Tuning an antibody against a CBS domain protein

The target is a CBS domain-containing protein from the Terrabacteria group, and the sequence used here may be a single domain of it.

Target sequence: MNVLFKMIPKEKVVYIYDDSTIRQAMEKMEHYRYTIIPILNKEGEYVSSISEGDLLWYIKNKSDFNYKKAEQHYIYEVKKEKDIKSNGINTEMKDLIDTIENQNYVPIVDDRNIFIGIVTRKSVIQYLLQKR

The binder is an antibody Fv with these starting chains: VH: QVQLVQSGAEVKKPGASVKVSCKASGYTLTDSISHWVRQAPGQGLEWMGYILPSAGSTKYNEKFKGKATMTSDTSASTAYMELSSLRSDDTAVYYCARFELGDRENIYWGQGTTVTVSS VL: DIVMTQSPSTLSASVGDRVTITCKASQSIYEDVAWYQQKPGKAPKLLISDSDKLASGVPSRFSGSGSGTEFTLTISSLQPDDFATYFCQQFESDAFTFGQGTKLEIK

Computed backbone of the complex, before any changes:
Amino acid sequence: MNVLFKMIPKEKVVYIYDDSTIRQAMEKMEHYRYTIIPILNKEGEYVSSISEGDLLWYIKNKSDFNYKKAEQHYIYEVKKEKDIKSNGINTEMKDLIDTIENQNYVPIVDDRNIFIGIVTRKSVIQYLLQKR
Amino acid sequence: QVQLVQSGAEVKKPGASVKVSCKASGYTLTDSISHWVRQAPGQGLEWMGYILPSAGSTKYNEKFKGKATMTSDTSASTAYMELSSLRSDDTAVYYCARFELGDRENIYWGQGTTVTVSS
Amino acid sequence: DIVMTQSPSTLSASVGDRVTITCKASQSIYEDVAWYQQKPGKAPKLLISDSDKLASGVPSRFSGSGSGTEFTLTISSLQPDDFATYFCQQFESDAFTFGQGTKLEIK
């Protein structure tokens, strides 16, 4: 099954831009209770993903960090430990089995790297359980 | 109710071009995918390619690369397919087929557009 | 590229008959096959998705089965409305590849 039939489209995905502040990222992840979300640039291309762990380590390494400083610092300053790899539109659900062992979700992009949506680990597992 | 309405029949001479439209009505499809399928007289269904209107992403069947150009206007909920350098063997009915991303149970077909190429 | 080979090309049958149409994929597509009905001058109509899932509003006399490379569409008791052309289609890839069609004709 092609990923287009099981993906969550971009308009229903929680994501953030690479020029967003750390405070915006913290608030968005707290509000939606996500541990990891995609980062896009202003052109809509997939850049990388950011996790709560990435933010916690950034804050830990800042000896005088506070909420006001979170407004003055940007997502592109944060080291991202996990390499969440995207897949193309032509990807099949069966080809994601090994990927979801190491990633909570898979960003889906076109041949220009424009972000179109995600396939979640849950979606891949549900697909496999519905195949007999 | 979702309806896909295609542009009317076209009669063209060899070497001309034609642009077929496919407009969704009664439904907003901001994150949908539009496929184009042709059916020559008395023949089966042949996939030509698709367009993802929100991102402008396209994929073409290799047979139609350079022949077909797929575009869209998301504000008008309309997909387009243009055929260039028409030949008599381009005579066919051309269908659009559309569904929402993440949904495979609800596919919508246009009524078809007959393109006739005669010398 | 995934090739769908459909058989028979033409099938003659009478009202009340049980008919079976077969589709073979060039590689495993698991259960990722759809079946369509097409009447002359009309767009195709979805009958079956995921090999065996009946589409909304489709009569229960239609059924599908198969996995891997071989798939069947069965009509348990033909009705006059069932004389049409039938297509299988794979959706394992992002390309819509169709079988060549089976014309079901009245005997």
């Amino acid at each position: 099954m092609n990923v287009l039939f099981k993906m969550i489209p971009k308009e229903k995905v929680v994501y953030i831009y690479d020029d967003s502040t750390i405070r915006q990222a913290m608030e968005k992840m707290e509000h939606y209770r996500y541990t990891i979300i995609p980062i896009l640039n202003k052109e809509g291309e997939y850049v990388s993903s950011i996790s709560e762990g990435d933010l916690l380590w950034y804050i830990k390494n800042k000896s005088d960090f506070n909420y006001k400083k979170a407004e003055q610092h940007y997502i592109y300053e944060v080291k991202k430990e996990k390499d969440i790899k995207s897949n193309g539109i032509n990807t099949e659900m069966k080809d994601l089995i090994d990927t979801i062992e190491n990633q909570n979700y898979v960003p889906i992009v076109d041949d220009r790297n424009i972000f179109i949506g995600i396939v979640t680990r849950k979606s891949v597992i549900q697909y496999l359980l519905q195949k007999r | 109710q979702v309806q896909l309405v295609q542009s009317g029949a076209e009669v063209k001479k060899p070497g001309a071009s034609v642009k077929v439209s496919c407009k969704a009505s009664g439904y907003t499809l901001t994150d949908s995918i539009s496929h184009w399928v042709r059916q020559a007289p008395g023949q089966g269904l042949e996939w030509m390619g698709y367009i993802l209107p929100s991102a402008g992403s396209t994929k073409y069947n290799e047979k139609f690369k350079g022949k077909a150009t797929m575009t869209s206007d998301t504000s008008a909920s309309t997909a387009y397919m243009e055929l260039s350098s028409l030949r008599s063997d381009d005579t066919a009915v051309y269908y659009c087929a559309r569904f929402e991303l993440g949904d495979r149970e609800n596919i919508y077909w246009g009524q078809g557009t007959t393109v006739t190429v005669s010398s | 590229d995934i090739v769908m080979t459909q058989s028979p090309s033409t099938l003659s049958a009478s009202v009340g008959d049980r008919v079976t149409i077969t589709c073979k994929a060039s590689q495993s597509i698991y259960e990722d096959v759809a079946w369509y009905q097409q009447k002359p001058g009309k767009a195709p109509k979805l009958l079956i998705s995921d090999s065996d899932k009946l589409a909304s509003g489709v009569p229960s006399r239609f059924s599908g089965s198969g996995s891997g490379t071989e798939f069947t569409l069965t009509i348990s008791s033909l009705q006059p409305d069932d004389f049409a052309t039938y297509f299988c289609q794979q959706f394992e890839s992002d390309a819509f590849t169709f079988g060549q069609g089976t014309k079901l004709e009245i005997k």

The site takes in the target's N-terminal stretch, from Met1 to Glu11, the loop residues around Asn90 and Asp110, Ile116 on a strand, and Lys94, Tyr127 and Lys131 on helices. Binder residues carry H: or L: for the heavy or light chain, target residues have no prefix, and numbering runs sequentially along each chain.

All structures and binding effects here are computed, and experiments would be needed to confirm them. Each variant is made from the working design, the best so far, and compared with it.

Q: What happens on changing H:aspartate 103 to tyrosine?

A: The variant is expected to be a much weaker binder and is dropped. H:Asp103, in CDR-H3, only grazes Phe5, and the tyrosine version cannot be placed reliably on the target. So faint a contact does not explain the loss, though a bulky ring might disturb the loop, whose H:Leu101 and H:Arg104 lie against the N-terminal stretch.

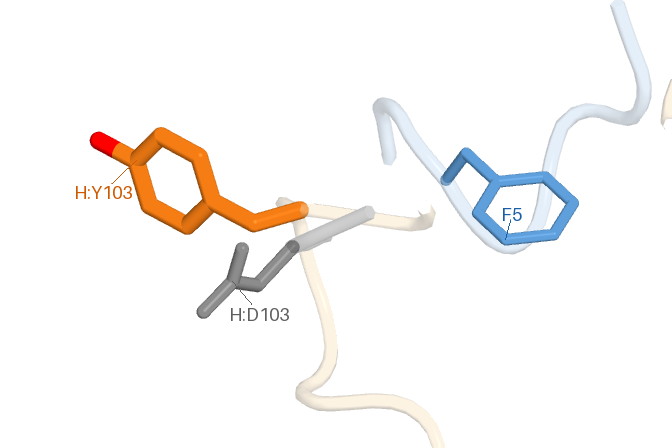
H:aspartate 103 to tyrosine near Phe5, laid onto the earlier design's pose, with the old side chain gray, the new one orange and the target residue blue. Each close-up shows one of several predicted models, with close polar atoms joined by dashes; the text follows the consensus of the predictions, so the two can differ.

Q: What about adding a hydroxyl, with L:phenylalanine 91 to tyrosine?

A: A much weaker binder is expected, so phenylalanine stays. In CDR-L3, L:Phe91 rests against Met1 and Phe5 and shares a backbone hydrogen bond with Asn2. The variant has no dependable modelled position, perhaps because this greasy spot offers a hydroxyl neither room nor a partner.

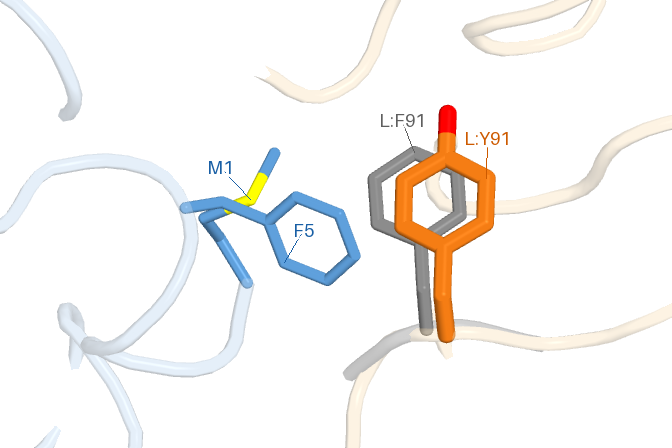
L:phenylalanine 91 to tyrosine, beside Met1 and Phe5.

Q: How does H:threonine 30 to arginine fare?

A: It is expected to make a much weaker binder and is set aside. H:Thr30, in CDR-H1, just brushes Glu11. Arginine could in principle pair with that acid, but no convincing complex emerges. A nearby opposite charge does not guarantee a salt bridge.

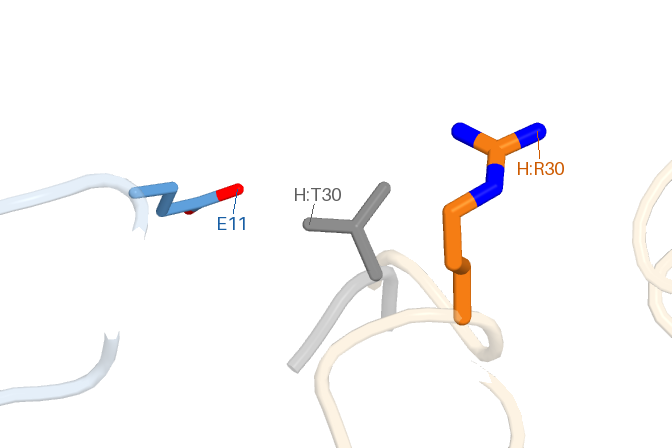
H:threonine 30 to arginine near Glu11, laid onto the earlier design's pose.

Q: What comes of pairing H:isoleucine 33 to threonine with L:serine 93 to phenylalanine?

A: The result is expected to be a much weaker binder, and neither swap is kept. H:Ile33 in CDR-H1 lightly touches Leu4, while L:Ser93 in CDR-L3 skims Asn2 and Glu92. With both changed, the antibody's placement is uncertain. Lost hydrophobic surface or added bulk could be responsible, and this variant cannot separate them.

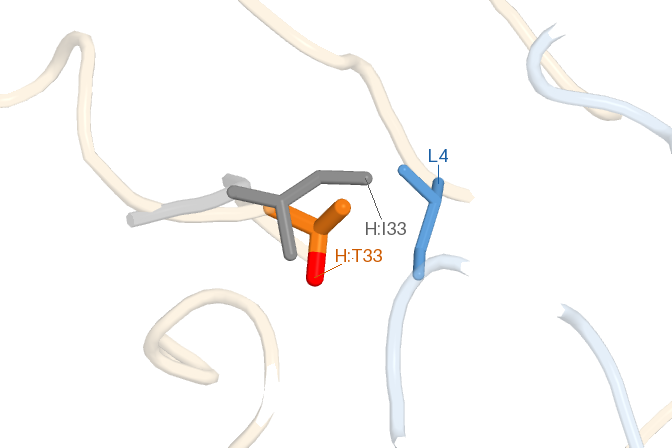
H:isoleucine 33 to threonine, beside Leu4.

Q: What does H:serine 54 to glutamine do?

A: This variant is expected to be a stronger binder and becomes the working design. Neither serine nor glutamine holds a steady contact with the target from this CDR-H2 position, so the contacts leave the gain unexplained.

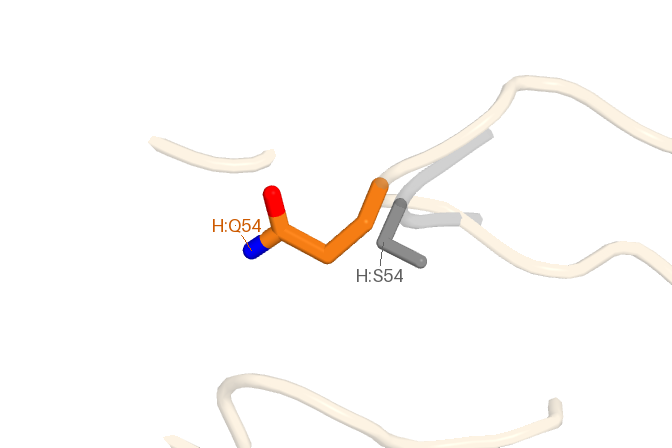
H:serine 54 to glutamine, with no target residue close enough to draw.

Q: What follows from removing a charge, with L:glutamate 92 to glutamine?

A: A stronger binder is expected, and the swap is carried forward. In CDR-L3, L:Glu92 forms a salt bridge with Lys94 and a hydrogen bond to the Met1 backbone, but it also presses against the target's own negatively charged Glu92. Glutamine gives up those bonds while keeping the packing against Glu92 and a backbone hydrogen bond with Asn2. Elsewhere, H:Arg104 comes near the similarly charged Lys6. Relief of the repulsion between the acids plausibly outweighs these costs.

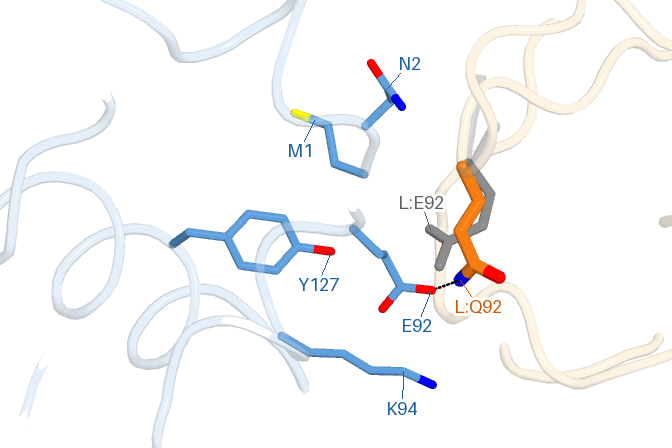
L:glutamate 92 to glutamine, among the target's Met1, Asn2, Glu92, Lys94 and Tyr127.

Q: How does the design respond to L:phenylalanine 91 to isoleucine?

A: It is expected to be a weaker binder, so the swap is dropped. Isoleucine hardly reaches Phe5 and loses the ring's contact with Met1, along with the backbone bond to Asn2. Nearby, L:Asp32 loses its bonds to Tyr127 and Lys131. H:Asp103 gains a backbone bond with Phe5 and H:Arg104 moves clear of Lys6, apparently without making up the difference. Together with the tyrosine result, this suggests that the position suits a flat, wholly nonpolar ring.

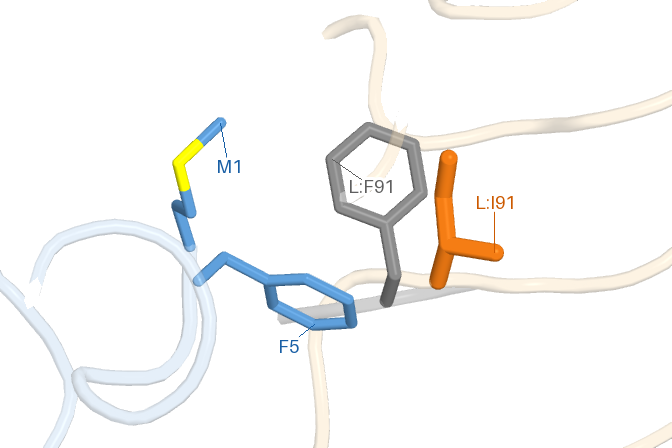
L:phenylalanine 91 to isoleucine, beside Met1 and Phe5.

Q: What if H:glycine 102 to valine comes with L:glutamate 31 to tyrosine?

A: The pair is expected to give a much weaker binder and is discarded. H:Gly102 in CDR-H3 bonds backbone to backbone with Leu4, and L:Glu31 in CDR-L1 forms a salt bridge with Lys131. The variant yields no trustworthy arrangement on the target. Valine may crowd a close backbone approach, and tyrosine lacks the charge for the bridge, so either could be at fault.

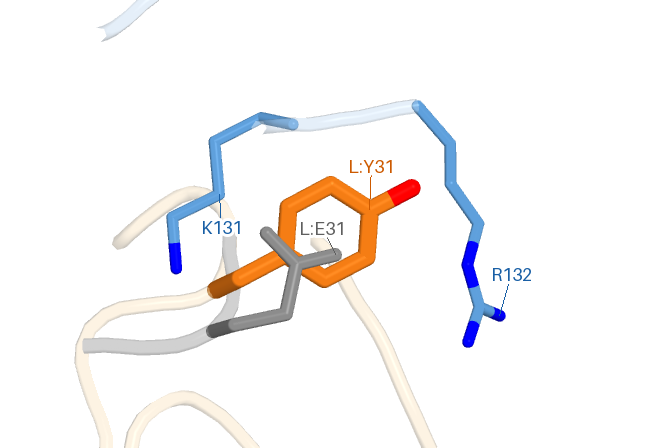
L:glutamate 31 to tyrosine, near Lys131 and Arg132.

Q: What is the effect of L:aspartate 32 to phenylalanine?

A: The expectation is a much weaker binder, and aspartate stays. From CDR-L1, L:Asp32 lies against Met1, hydrogen bonds to its backbone and to Tyr127, and pairs with the charge of Lys131. Phenylalanine can make none of those polar links and needs more room, which probably explains why no clear binding mode is found.

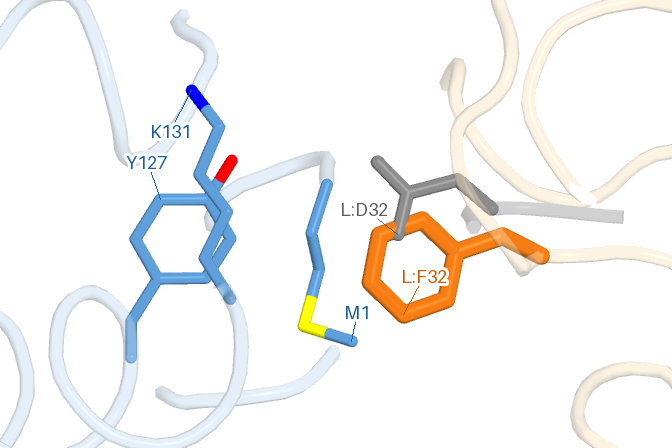
L:aspartate 32 to phenylalanine, with Met1, Tyr127 and Lys131.

Q: And L:aspartate 94 to asparagine?

A: This is expected to be a much weaker binder and is not kept. L:Asp94, in CDR-L3, nestles against Asn90 and makes a backbone hydrogen bond with it. Asparagine is nearly the same shape, yet the complex can no longer be modelled with confidence. The charge may matter, although these contacts do not show why.

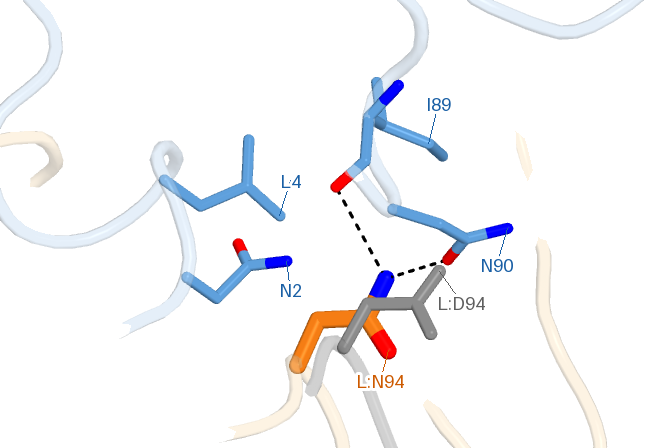
L:aspartate 94 to asparagine, among Asn2, Leu4, Ile89 and Asn90.

Q: Where does H:tyrosine 50 to tryptophan lead when combined with H:serine 57 to histidine?

A: The combination is expected to be a much weaker binder, and both CDR-H2 swaps are dropped. H:Tyr50 has only glancing contact with Ile89, whereas H:Ser57 sits against Asp110 and hydrogen bonds to it. The variant's position is unresolved. Both replacements are larger, so crowding is plausible, but neither can be singled out.

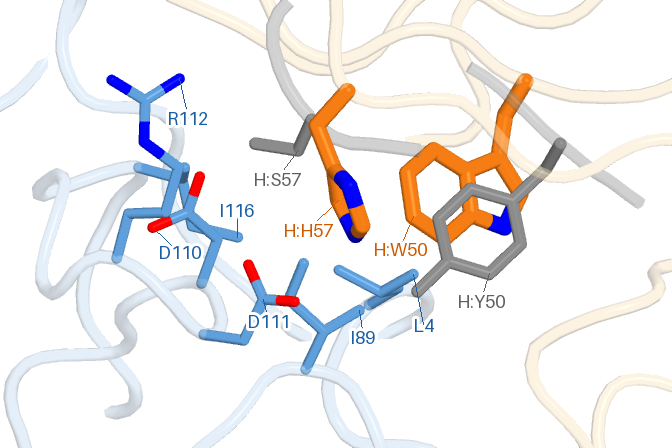
H:tyrosine 50 to tryptophan and H:serine 57 to histidine, with Leu4, Ile89, Asp110, Asp111, Arg112 and Ile116.

Q: What about L:aspartate 52 to glycine together with L:aspartate 94 to glycine?

A: A much weaker binder is expected, so both aspartates remain. The swaps remove the CDR-L2 side chain that forms a salt bridge with Arg132 and the CDR-L3 side chain that leans on Asn90, and no reliable fit results. Glycine may also loosen the loops. The outcome agrees with the earlier sensitivity of L:Asp94, but does not establish what L:Asp52 contributes.

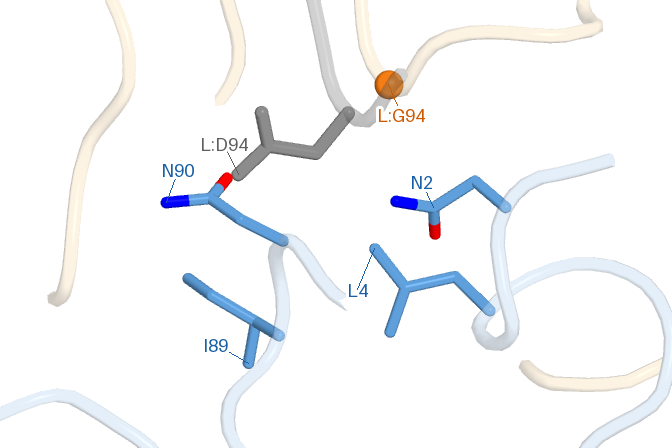
L:aspartate 94 to glycine, among Asn2, Leu4, Ile89 and Asn90.

Q: How does H:threonine 30 to arginine fare in the present working design?

A: Again it is expected to be a much weaker binder, and threonine stays. H:Thr30 now hydrogen bonds to Glu11, while the arginine version still cannot be placed with any certainty. A short polar side chain seems to fit here better than a long charged one.

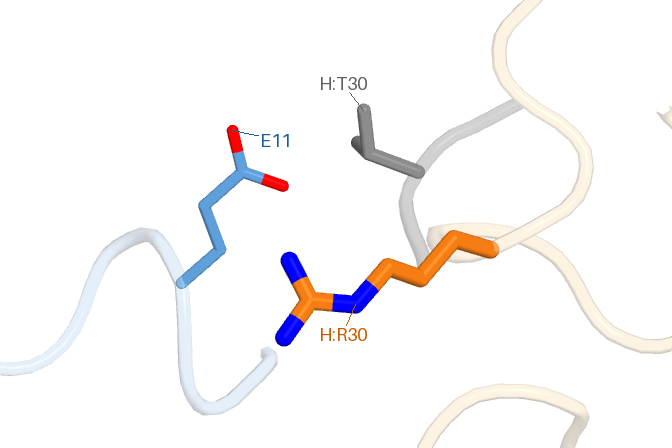
H:threonine 30 to arginine beside Glu11, overlaid on the earlier design's pose.

Q: What happens with H:aspartate 31 to serine plus L:tyrosine 30 to aspartate?

A: The variant is expected to be a stronger binder, and both swaps are kept. In CDR-H1, H:Asp31 bonds to the backbone of Glu11 but sits near its negative charge. Serine still touches Pro9 and hydrogen bonds to Glu11, without the repulsion. In CDR-L1, L:Tyr30 lies along Lys94 and Lys131. Aspartate keeps the Lys94 contact and adds a salt bridge to it, though it sits near the acidic Glu92, and L:Asp32 loses its bond to Tyr127. Better charge matching is a likely reason for the gain, but either swap or both could supply it.

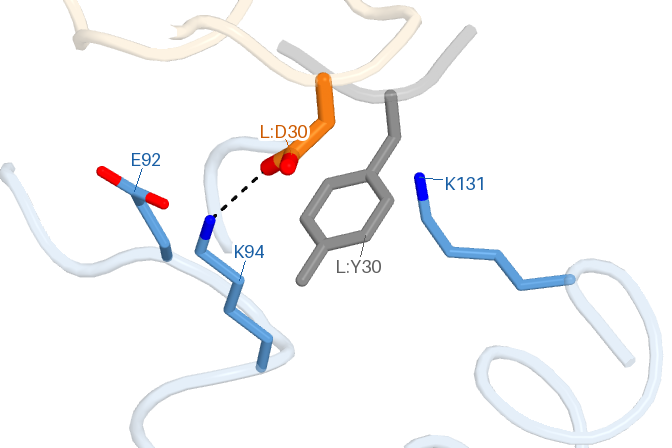
L:tyrosine 30 to aspartate, with the target's Glu92, Lys94 and Lys131.

The best design overall carries H:Ser31, H:Gln54, L:Asp30 and L:Gln92, and is expected to be a much stronger binder than the starting antibody.

Final sequence: VH: QVQLVQSGAEVKKPGASVKVSCKASGYTLTSSISHWVRQAPGQGLEWMGYILPQAGSTKYNEKFKGKATMTSDTSASTAYMELSSLRSDDTAVYYCARFELGDRENIYWGQGTTVTVSS VL: DIVMTQSPSTLSASVGDRVTITCKASQSIDEDVAWYQQKPGKAPKLLISDSDKLASGVPSRFSGSGSGTEFTLTISSLQPDDFATYFCQQFQSDAFTFGQGTKLEIK

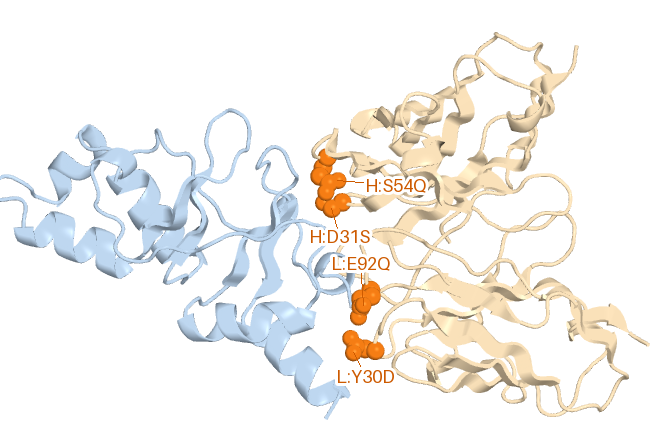
The whole final complex, with the target pale blue, the binder pale orange and the side chains that differ from the start as orange spheres.

The predictions favor a hydrophobic grip on the target's N-terminal stretch. H:Phe99, L:Phe91 and L:Phe96 gather around Phe5, H:Leu101 covers Leu4, Met7 and Pro9, and H:Arg104 lies along Met1 and Phe5. Small residues supply close hydrogen bonds: H:Gly102 to Leu4, L:Asp32 to Met1, H:Ser57 to Asp110 and L:Asp94 to Asn90.

Around that core, they favor neutral polar side chains where H:Ser31 and L:Gln92 face Glu11 and Glu92, and acids where L:Asp30 and L:Glu31 reach Lys94 and Lys131. They disfavor tyrosine or isoleucine in place of L:Phe91, bulky replacements for H:Thr30, H:Asp103 or L:Asp32, and loss of the acid at L:Asp94. Removing a negative charge looks most promising where it sits directly against one of the target's own.